A minibinder against a fungal short chain oxidoreductase

The starting design is a 90-residue helical minibinder, modelled against a short chain oxidoreductase from Dikarya. Its first helix and the following loop lie across several target loops, with its second and third helices touching on either side. Every structure and binding effect here is a computational prediction, not a measurement.

Target: MPSYLITGCSRGLGLEMASQLSKTSGNLIFATARGAPTAALQKLIDGSAGRVIYVQLDAESPESIKSAVAQVEKHLNGKGLDILINNAGVMPFSMGGVATMDNLSSTFSTNVLSVHLVTSAFIPLLKKGTEKKVFNVSTTLGSIAHAATYRQTPAPAYAVTKAALNMLTVQYSLGYEDQGFTFIALSPGWLKTDLGGEGADLPVADGAEATLKIVHEKGKEDTGKFFNIKKAGWGNATGLNYYDGKEVSW

Starting design: GKEAHLKTLERYGGSIDMAYDFPAQHLDSDAMYERLVKRYKELKVKLKEIIKIAEDSDGDSEDDNKKVEKLLAEFASEINEFADADSFED

Predicted starting complex, target first:
């Protein structure tokens, strides 16, 4: 019976992944948020027949993480955690250009340090699990090889920290390479929300479906890699984004 | 110039949409989300207003060009604040 922990489930991609996973009987989903559940998360919990469990988790607080680990362990009742999805993050802008960036330290704390703190704290439970998979939600904006493609996107702190997250993913893959673990970075695309700007590429449900396909199809042979989602009709798009399902260059 | 100003405003529209879509997925509070939605709608209205001013401007007028450039700089600062998740905390 696969168990999942997903950070950042108050709305958007995390909420939608939890929702889609909850439709399979036998799945157990620990959906986290920093604070009390939003109305949307509470509605999902209430409608899930016990498959979605709310876990309070502030990924920047070691005490909150420790409490979340204890809560998850108690619910697992001697079983391990199968899959960790590090989805929470922030994307501040520097509209005046890279030299005006004043948010790098805080963005690093949220997008990199928090992922490390959560991942390291859950390793003992993941070792007891069957799947031993960790997925870090990154972005093609963090690709050094493709950085020039995104020169008009005013988010250098996001780009820098997601490149760091990509290396953190590789470091974990190397550190656990003989223990059956899978550590993968993935890019879920630019996803449209309820009010959705005309610039967004995909509905959130499509992004969640495609992300979960990576989660389910990739294994230890793919550890330490960076993948794009796949969406039919987007495999050779001419714009800023393409969703061909292939490995992304760092 | 007028053409460059309108291209900059097109980019600003994309930036506003991107800055909305990402935080809307990651804010932890319904109250913060409601503030984000309100601000997004305000920025979209203001974008249309600035586009109209730029379209109606005289590209050969130094005064008109300076007016539009000032509006662009001020609006960029507003977009920067909108993309900052801390702007929506209590």
């Amino acid at each position: 019976m696969p168990s999942y922990l997903i950070t950042g489930c108050s709305r958007g991609l995390g909420l939608e992944m939890a929702s889609q996973l909850s439709k399979t009987s036998g799945n157990l989903i620990f959906a986290t948020a920093r604070g009390a559940p939003t109305a949307a998360l509470q509605k999902l919990i209430d409608g899930s027949a016990g498959r979605v469990i709310y876990v309070q988790l502030d990924a920047e607080s070691p005490e909150s993480i420790k409490s979340a680990v204890a809560q998850v362990e108690k619910h697992l009742n001697g079983k391990g955690l199968d899959i960790l999805i590090n989805n929470a993050g922030v994307m501040p802008f520097s509209m005046g250009g890279v030299a005006t960036m004043d948010n790098l330290s805080s963005t690093f704390s949220t997008n990199v340090l928090s992922v490390h703190l959560v991942t390291s704290a859950f390793i003992p439970l993941l070792k007891k699990g069957t799947e031993k998979k960790v997925f870090n939600v990154s972005t093609t904006l963090g690709s050094i090889a493709h950085a020039a493609t995104y020169r008009q996107t005013p988010a250098p702190a996001y780009a820098v920290t997601k490149a760091a997250l990509n290396m953190l993913t590789v470091q974990y893959s190397l550190g656990y390479e003989d223990q059956g673990f899978t550590f993968i970075a993935l890019s879920p695309g630019w996803l449209k929300t309820d009010l959705g700007g005309e610039g967004a590429d995909l509905p959130v449900a499509d992004g969640a479906e495609a992300t979960l396909k990576i989660v389910h199809e990739k294994g230890k042979e793919d550890t330490g890699k960076f993948f794009n989602i796949k969406k039919a009709g987007w495999g050779n798009a001419t714009g800023l984004n393409y969703y061909d399902g292939k490995e992304v260059s760092w | 110039g007028k053409e460059a100003h309108l291209k900059t405003l097109e980019r600003y529209g994309g930036s506003i949409d991107m800055a909305y879509d990402f935080p809307a997925q990651h804010l932890d509070s319904d109250a913060m989300y409601e503030r984000l939605v309100k601000r997004y709608k305000e920025l979209k209205v203001k974008l249309k207003e600035i586009i109209k001013i730029a379209e109606d401007s005289d590209g050969d007028s130094e005064d008109d060009n300076k007016k539009v450039e000032k509006l662009l700089a001020e609006f960029a600062s507003e977009i920067n604040e909108f993309a900052d998740a801390d702007s929506f905390e209590d």

Mutations are always in the binder, and each variant is compared with the running best, initially this design.

Are D21Q and D28K together positive, negative or null for predicted affinity? Result: strongly negative, most likely. Binder Asp21, in the first helix, hydrogen bonds to target Trp190 and Thr193, while Asp28, in the loop, bonds to target Ser10 and rests against Arg34. The variant cannot be placed confidently. Glutamine may be too long, or lysine repelled by the arginine.

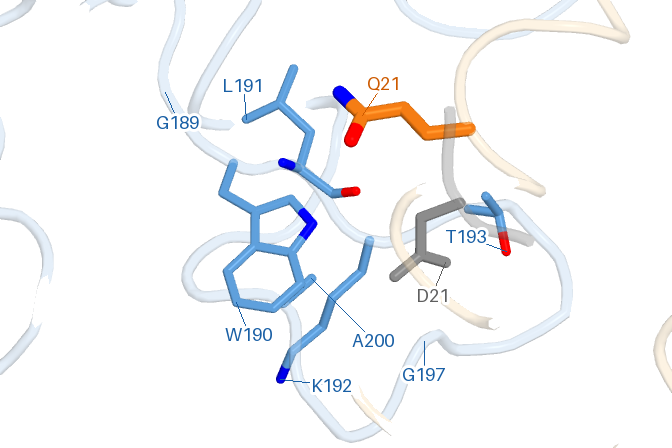
D21Q near target Trp190 and Thr193, with the old side chain gray, the new one orange and target residues blue. Here and below, any dashes link polar atoms that lie close in one sampled model; the text goes by what most predictions agree on, which may be fewer bonds.

Does the binder bind better with F22M and N80Q? Result: no, much worse in the prediction. The binder's loop residue Phe22 packs against target Gly89, Val90, Met91 and Tyr158, and its third-helix Asn80 bonds to the backbone of target Ser94 and Met95. No reliable pose emerges. Either losing the ring or lengthening the amide could spoil the fit.

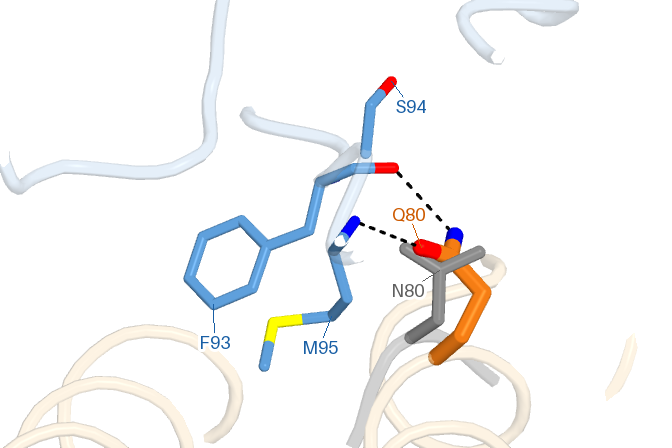
N80Q beside target Phe93, Ser94 and Met95.

Would S15K with D21N make a stronger or weaker candidate? Result: weaker, by the prediction. Binder Ser15, in the first helix, only grazes target Phe93 and Pro154, a greasy setting for lysine. Asparagine keeps the size of binder Asp21 but drops its charge. With the pose uncertain, neither mutation can be singled out.

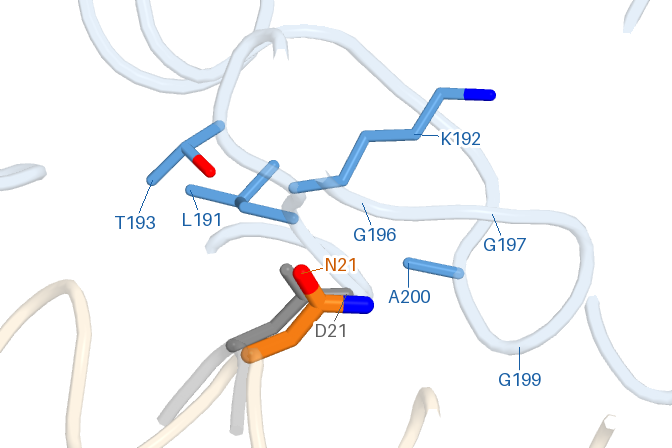
D21N near target Lys192, Thr193 and Ala200.

Is F22M with K41I an upgrade over the running best? Result: no, a large predicted downgrade. Binder Lys41, in the second helix, hardly reaches target Leu195, and the new complex is unresolved. Both poor variants containing F22M cast suspicion on losing the ring, though neither isolates it.

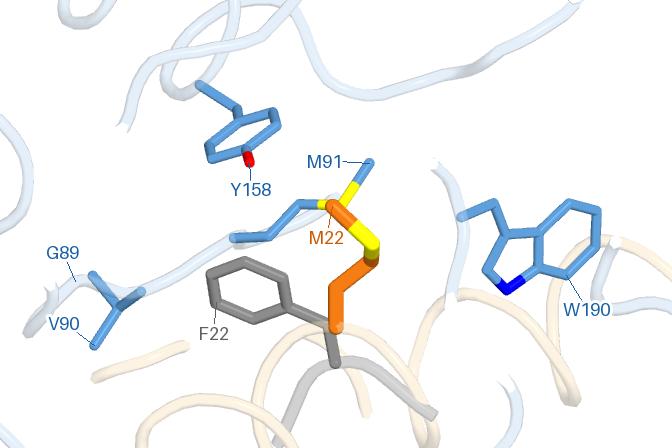
F22M among target Gly89, Val90, Met91 and Tyr158.

How do D17I and D21Y rate for predicted affinity? Result: strongly negative, most likely. Binder Asp17, in the first helix, touches target Trp190 and Gly197 and bonds to the backbone of Glu198. Isoleucine cannot make that side-chain bond, and tyrosine may crowd the space around binder position 21. No dependable pose settles the matter.

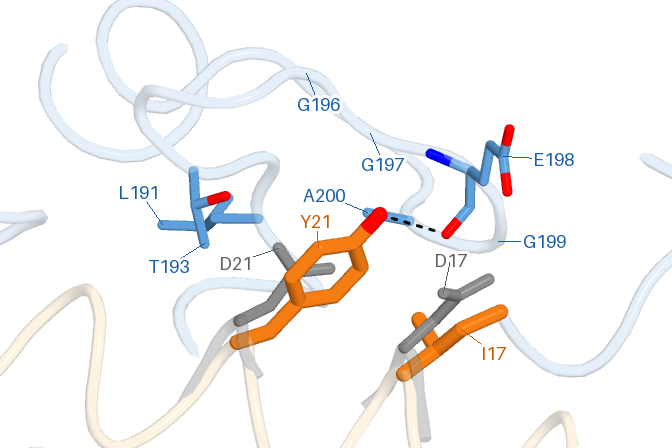
D21Y and D17I near target Thr193, Gly197 and Glu198.

Does the binder bind better with L27M and D30F? Result: no, it is predicted to be far worse. Binder Leu27, in the loop, bonds to target Arg11 through its backbone. Binder Asp30, in the second helix, forms a salt bridge with that arginine and bonds to the backbone of target Ala39. Phenylalanine can do neither, a plausible reason the variant finds no convincing placement.

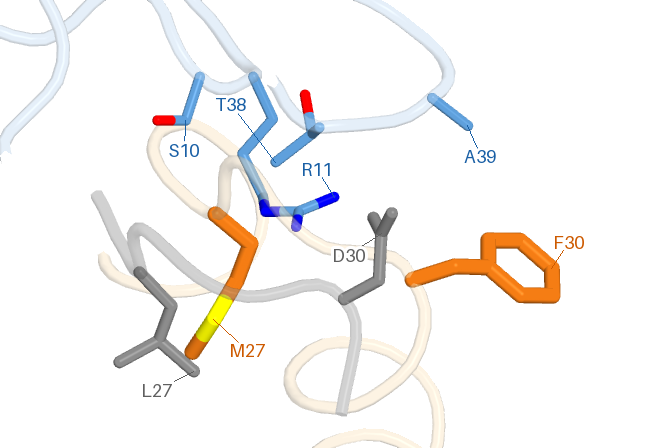
D30F and L27M, laid onto the earlier pose, near target Arg11, Thr38 and Ala39.

Would Q25F with D30N be a stronger or weaker candidate? Result: much weaker, the prediction suggests. The binder's loop residue Gln25 touches target Gly12 and Thr193 and bonds to the backbone of Leu191. Phenylalanine gives up that bonding ability, while asparagine removes the charge paired with target Arg11. Either could matter, and the new pose is unclear.

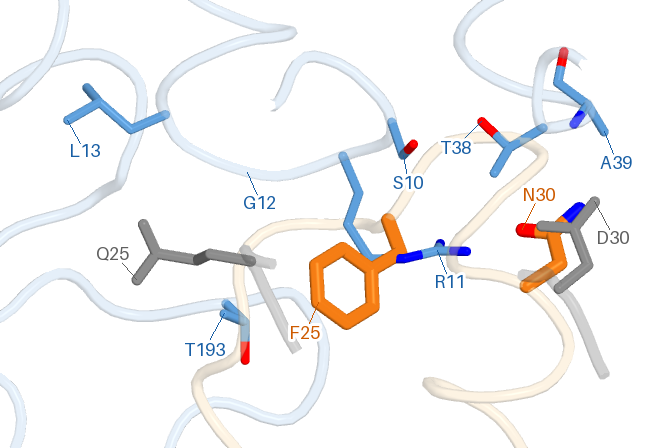
Q25F and D30N, laid onto the earlier pose, near target Arg11, Gly12 and Thr193.

Is M18N with A83W an upgrade? Result: no, a steep predicted downgrade. Binder Met18, in the first helix, nestles among target Met91, Phe93, Thr153 and Trp190, while third-helix Ala83 sits against target Phe93. The variant has no trustworthy pose. A short polar residue probably suits that oily patch poorly, and tryptophan may not fit where alanine does.

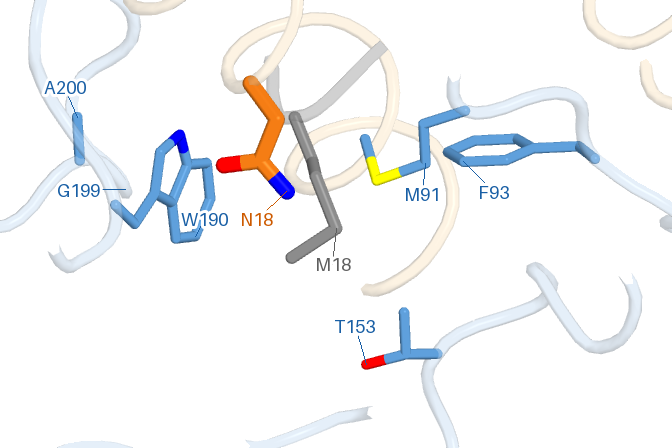
M18N, laid onto the earlier pose, among target Met91, Phe93, Thr153 and Trp190.

Are H26N and A83W positive, negative or null for predicted affinity? Result: strongly negative, most likely. The binder's loop residue His26 leans on target Asn87, and asparagine may fall short of it. Placement is again uncertain. The recurring tryptophan suggests crowding at target Phe93, without proving it.

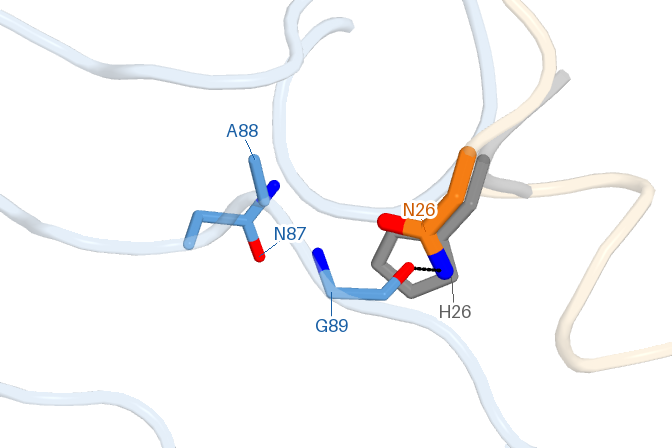
H26N beside target Asn87, Ala88 and Gly89.

Does the binder bind better with F22Y and K41V? Result: no, worse in the prediction. Tyrosine keeps the ring of binder Phe22 but adds a hydroxyl, perhaps unwelcome near target Val90 and Met91. Valine shortens a side chain that only brushes target Leu195 and favors helices less. An unreliable pose leaves the cause open.

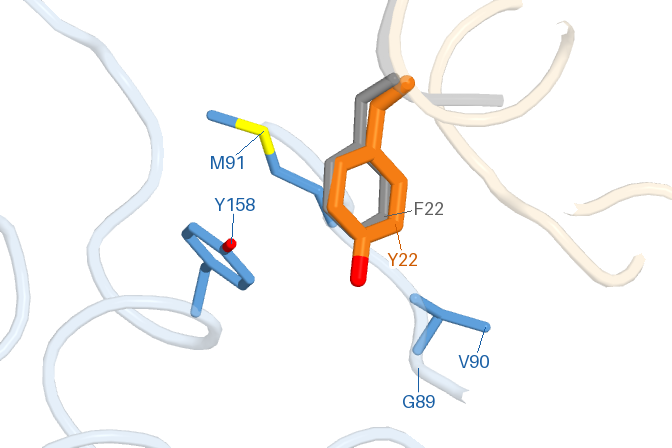
F22Y among target Gly89, Val90, Met91 and Tyr158.

Would S29T with Y40I be a stronger or weaker candidate? Result: far weaker, as modelled. The loop backbone at binder Ser29 bonds to target Arg11, and second-helix Tyr40 covers target Leu195. Both replacements branch close to the backbone, which could disturb local shape, and isoleucine has less reach than tyrosine. The complex cannot be modelled with confidence.

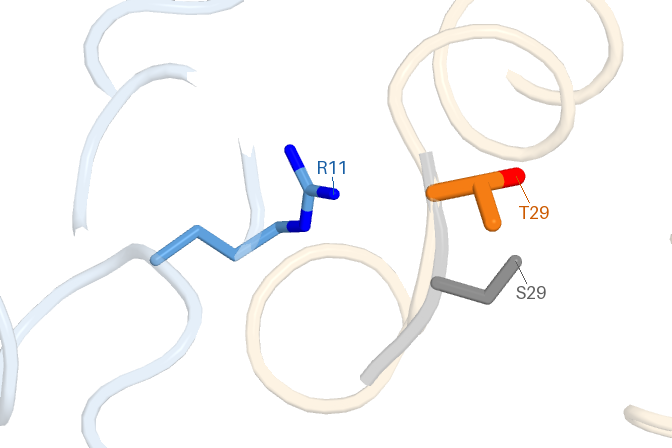
S29T beside target Arg11.

Is L27V with A31K an upgrade? Result: yes, a predicted upgrade. Binder Val27 keeps the backbone bond to target Arg11, and position 31, in the binder's second helix, has no steady target contact before or after. Binder Gln25 actually loses its packing on target Thr193, so the contacts do not explain the gain. Both mutations are carried forward.

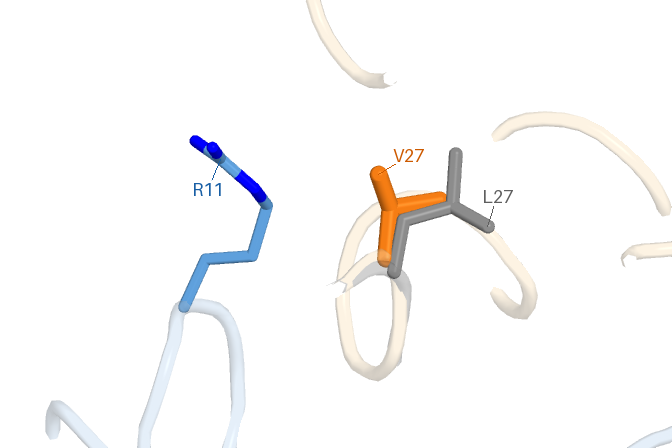
L27V beside target Arg11.

How do H26Q and Y33M rate for predicted affinity? Result: positive, most likely. Binder His26 now touches target Asn87 and Ala88, whereas glutamine lies along Ala88, Gly89 and Val90 and bonds to the Gly89 backbone. Second-helix Met33 packs on target Arg11, as the tyrosine did. Binder Val27 also gains contacts with target Ser10 and Arg11, and binder Ala85 with target Val90. The flexible amide may suit this exposed backbone, but the credit belongs to the pair, and both join the running best.

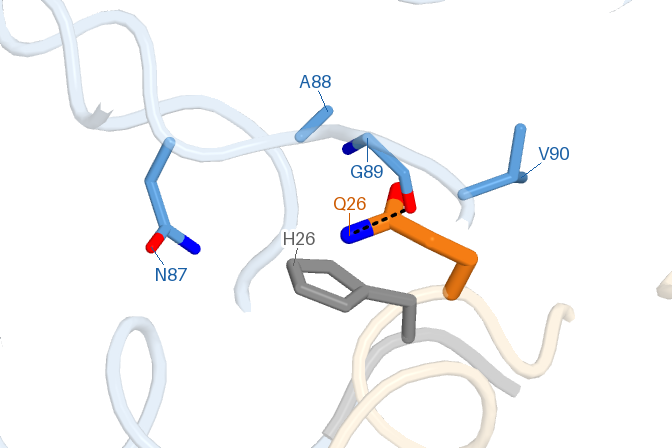
H26Q along target Asn87, Ala88, Gly89 and Val90.

Does the binder bind better with F22P and Q26K? Result: no, it is expected to be much worse. In the running best, binder Phe22 packs on target Met91. Proline removes the ring and constrains the loop, while lysine replaces the amide bonded to target Gly89. Either might account for the lack of a credible pose.

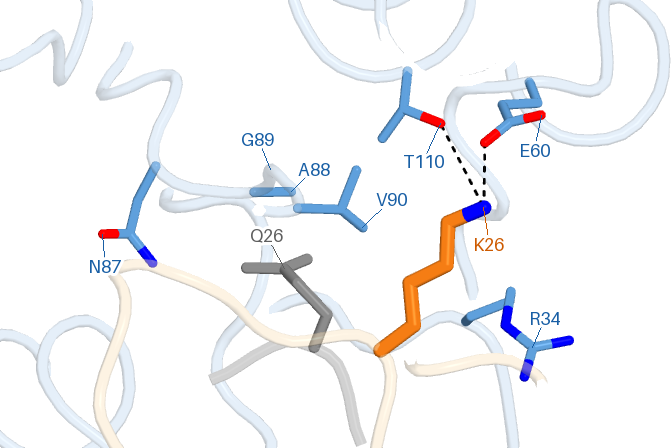
Q26K near target Arg34, Gly89 and Val90.

Would Y20E with S29A be a stronger or weaker candidate? Result: much weaker, by the prediction. Binder Tyr20, in the first helix, bonds to target Asp194 and packs on Leu195 and Gly196, while binder Ser29 just skims target Thr38. The new pose is doubtful, but glutamate plausibly sacrifices packing and brings like charges together.

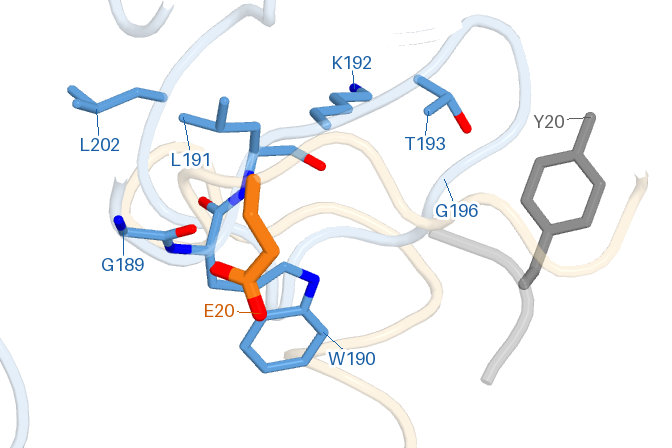
Y20E, laid onto the earlier pose, near target Lys192, Thr193 and Gly196.

Is Q26Y with A83F an upgrade? Result: no, a large predicted downgrade. Binder Gln26 fits along target Ala88 to Val90, and binder Ala83 against target Pro92 and Phe93. Both become bulky rings, and no firm placement results. Crowding would agree with the A83W variants, although those also carry a second mutation.

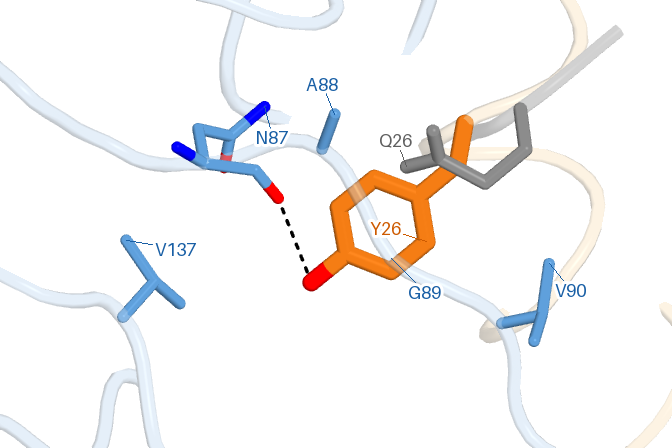
Q26Y near target Asn87, Ala88, Gly89 and Val90.

Are A19R and L36A positive, negative or null for predicted affinity? Result: strongly negative, most likely. Binder Ala19, in the first helix, packs on target Phe93, where arginine may be too large. Binder Leu36, in the second, scarcely meets target Arg11, but trimming it could loosen the binder's own fold. The pose is too uncertain to choose between these explanations.

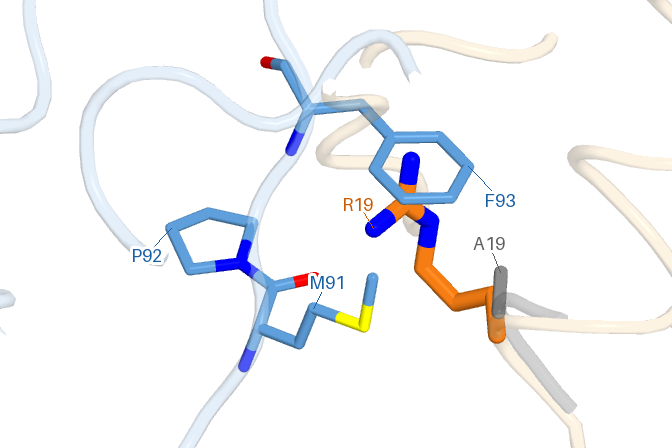
A19R, laid onto the earlier pose, near target Met91, Pro92 and Phe93.

Does the binder bind better with D21N alone? Result: yes, better in the prediction. Asparagine gives up the aspartate's bonds to target Trp190 and Thr193, keeps touching Lys192, reaches Ala200 and bonds to the Glu198 backbone. Binder Tyr20 gains a bond to the target Leu195 backbone. Against that, binder Asp17 trades target Gly197 for like-charged Glu198, and binder Val27 loses its recently gained contacts. An amide that can donate hydrogen bonds without adding bulk may suit this loop. The earlier setback with D21N could reflect S15K or the different background. D21N is kept.

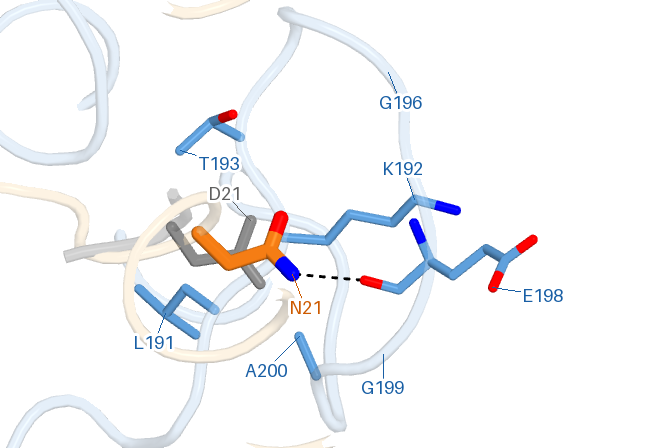
D21N near target Lys192, Glu198 and Ala200.

This is the best design overall, carrying D21N, H26Q, L27V, A31K and Y33M. It is predicted to bind far better than the start, with a confidently modelled interface.

Final design: GKEAHLKTLERYGGSIDMAYNFPAQQVDSDKMMERLVKRYKELKVKLKEIIKIAEDSDGDSEDDNKKVEKLLAEFASEINEFADADSFED

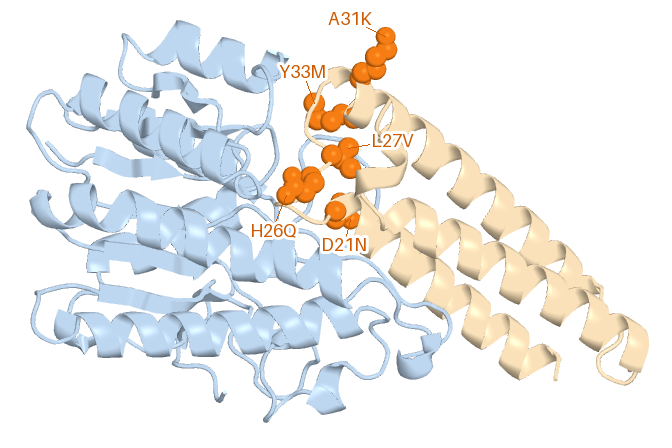
The whole final complex, with the target pale blue, the binder pale orange and side chains that differ from the start as orange spheres.

So what does this target want? The predictions favor hydrophobic cover for target Met91, Phe93 and Met95, supplied by binder Tyr12, Met18, Phe22 and Ile79, with small alanines at 19 and 83 and Asn80 bonding to the target backbone. Along the target loop from Lys192 to Ala200, they favor binder Tyr20 and Tyr40 for packing and backbone bonds, and a compact, neutral Asn21. In the final model, binder Lys44 pairs with target Glu198, Gln26 and Asp28 engage target Arg34, Asp30 bonds to the target Ala39 backbone, and Met33 packs on target Arg11 and Leu195.

The predictions discourage bulk at binder positions 19, 21 and 83, replacing Phe22, putting polar or charged residues in place of Met18 or Tyr20, and removing the acids at 28 and 30. These cautions all come from paired mutations, so they are leads to test, and only D21N has support on its own.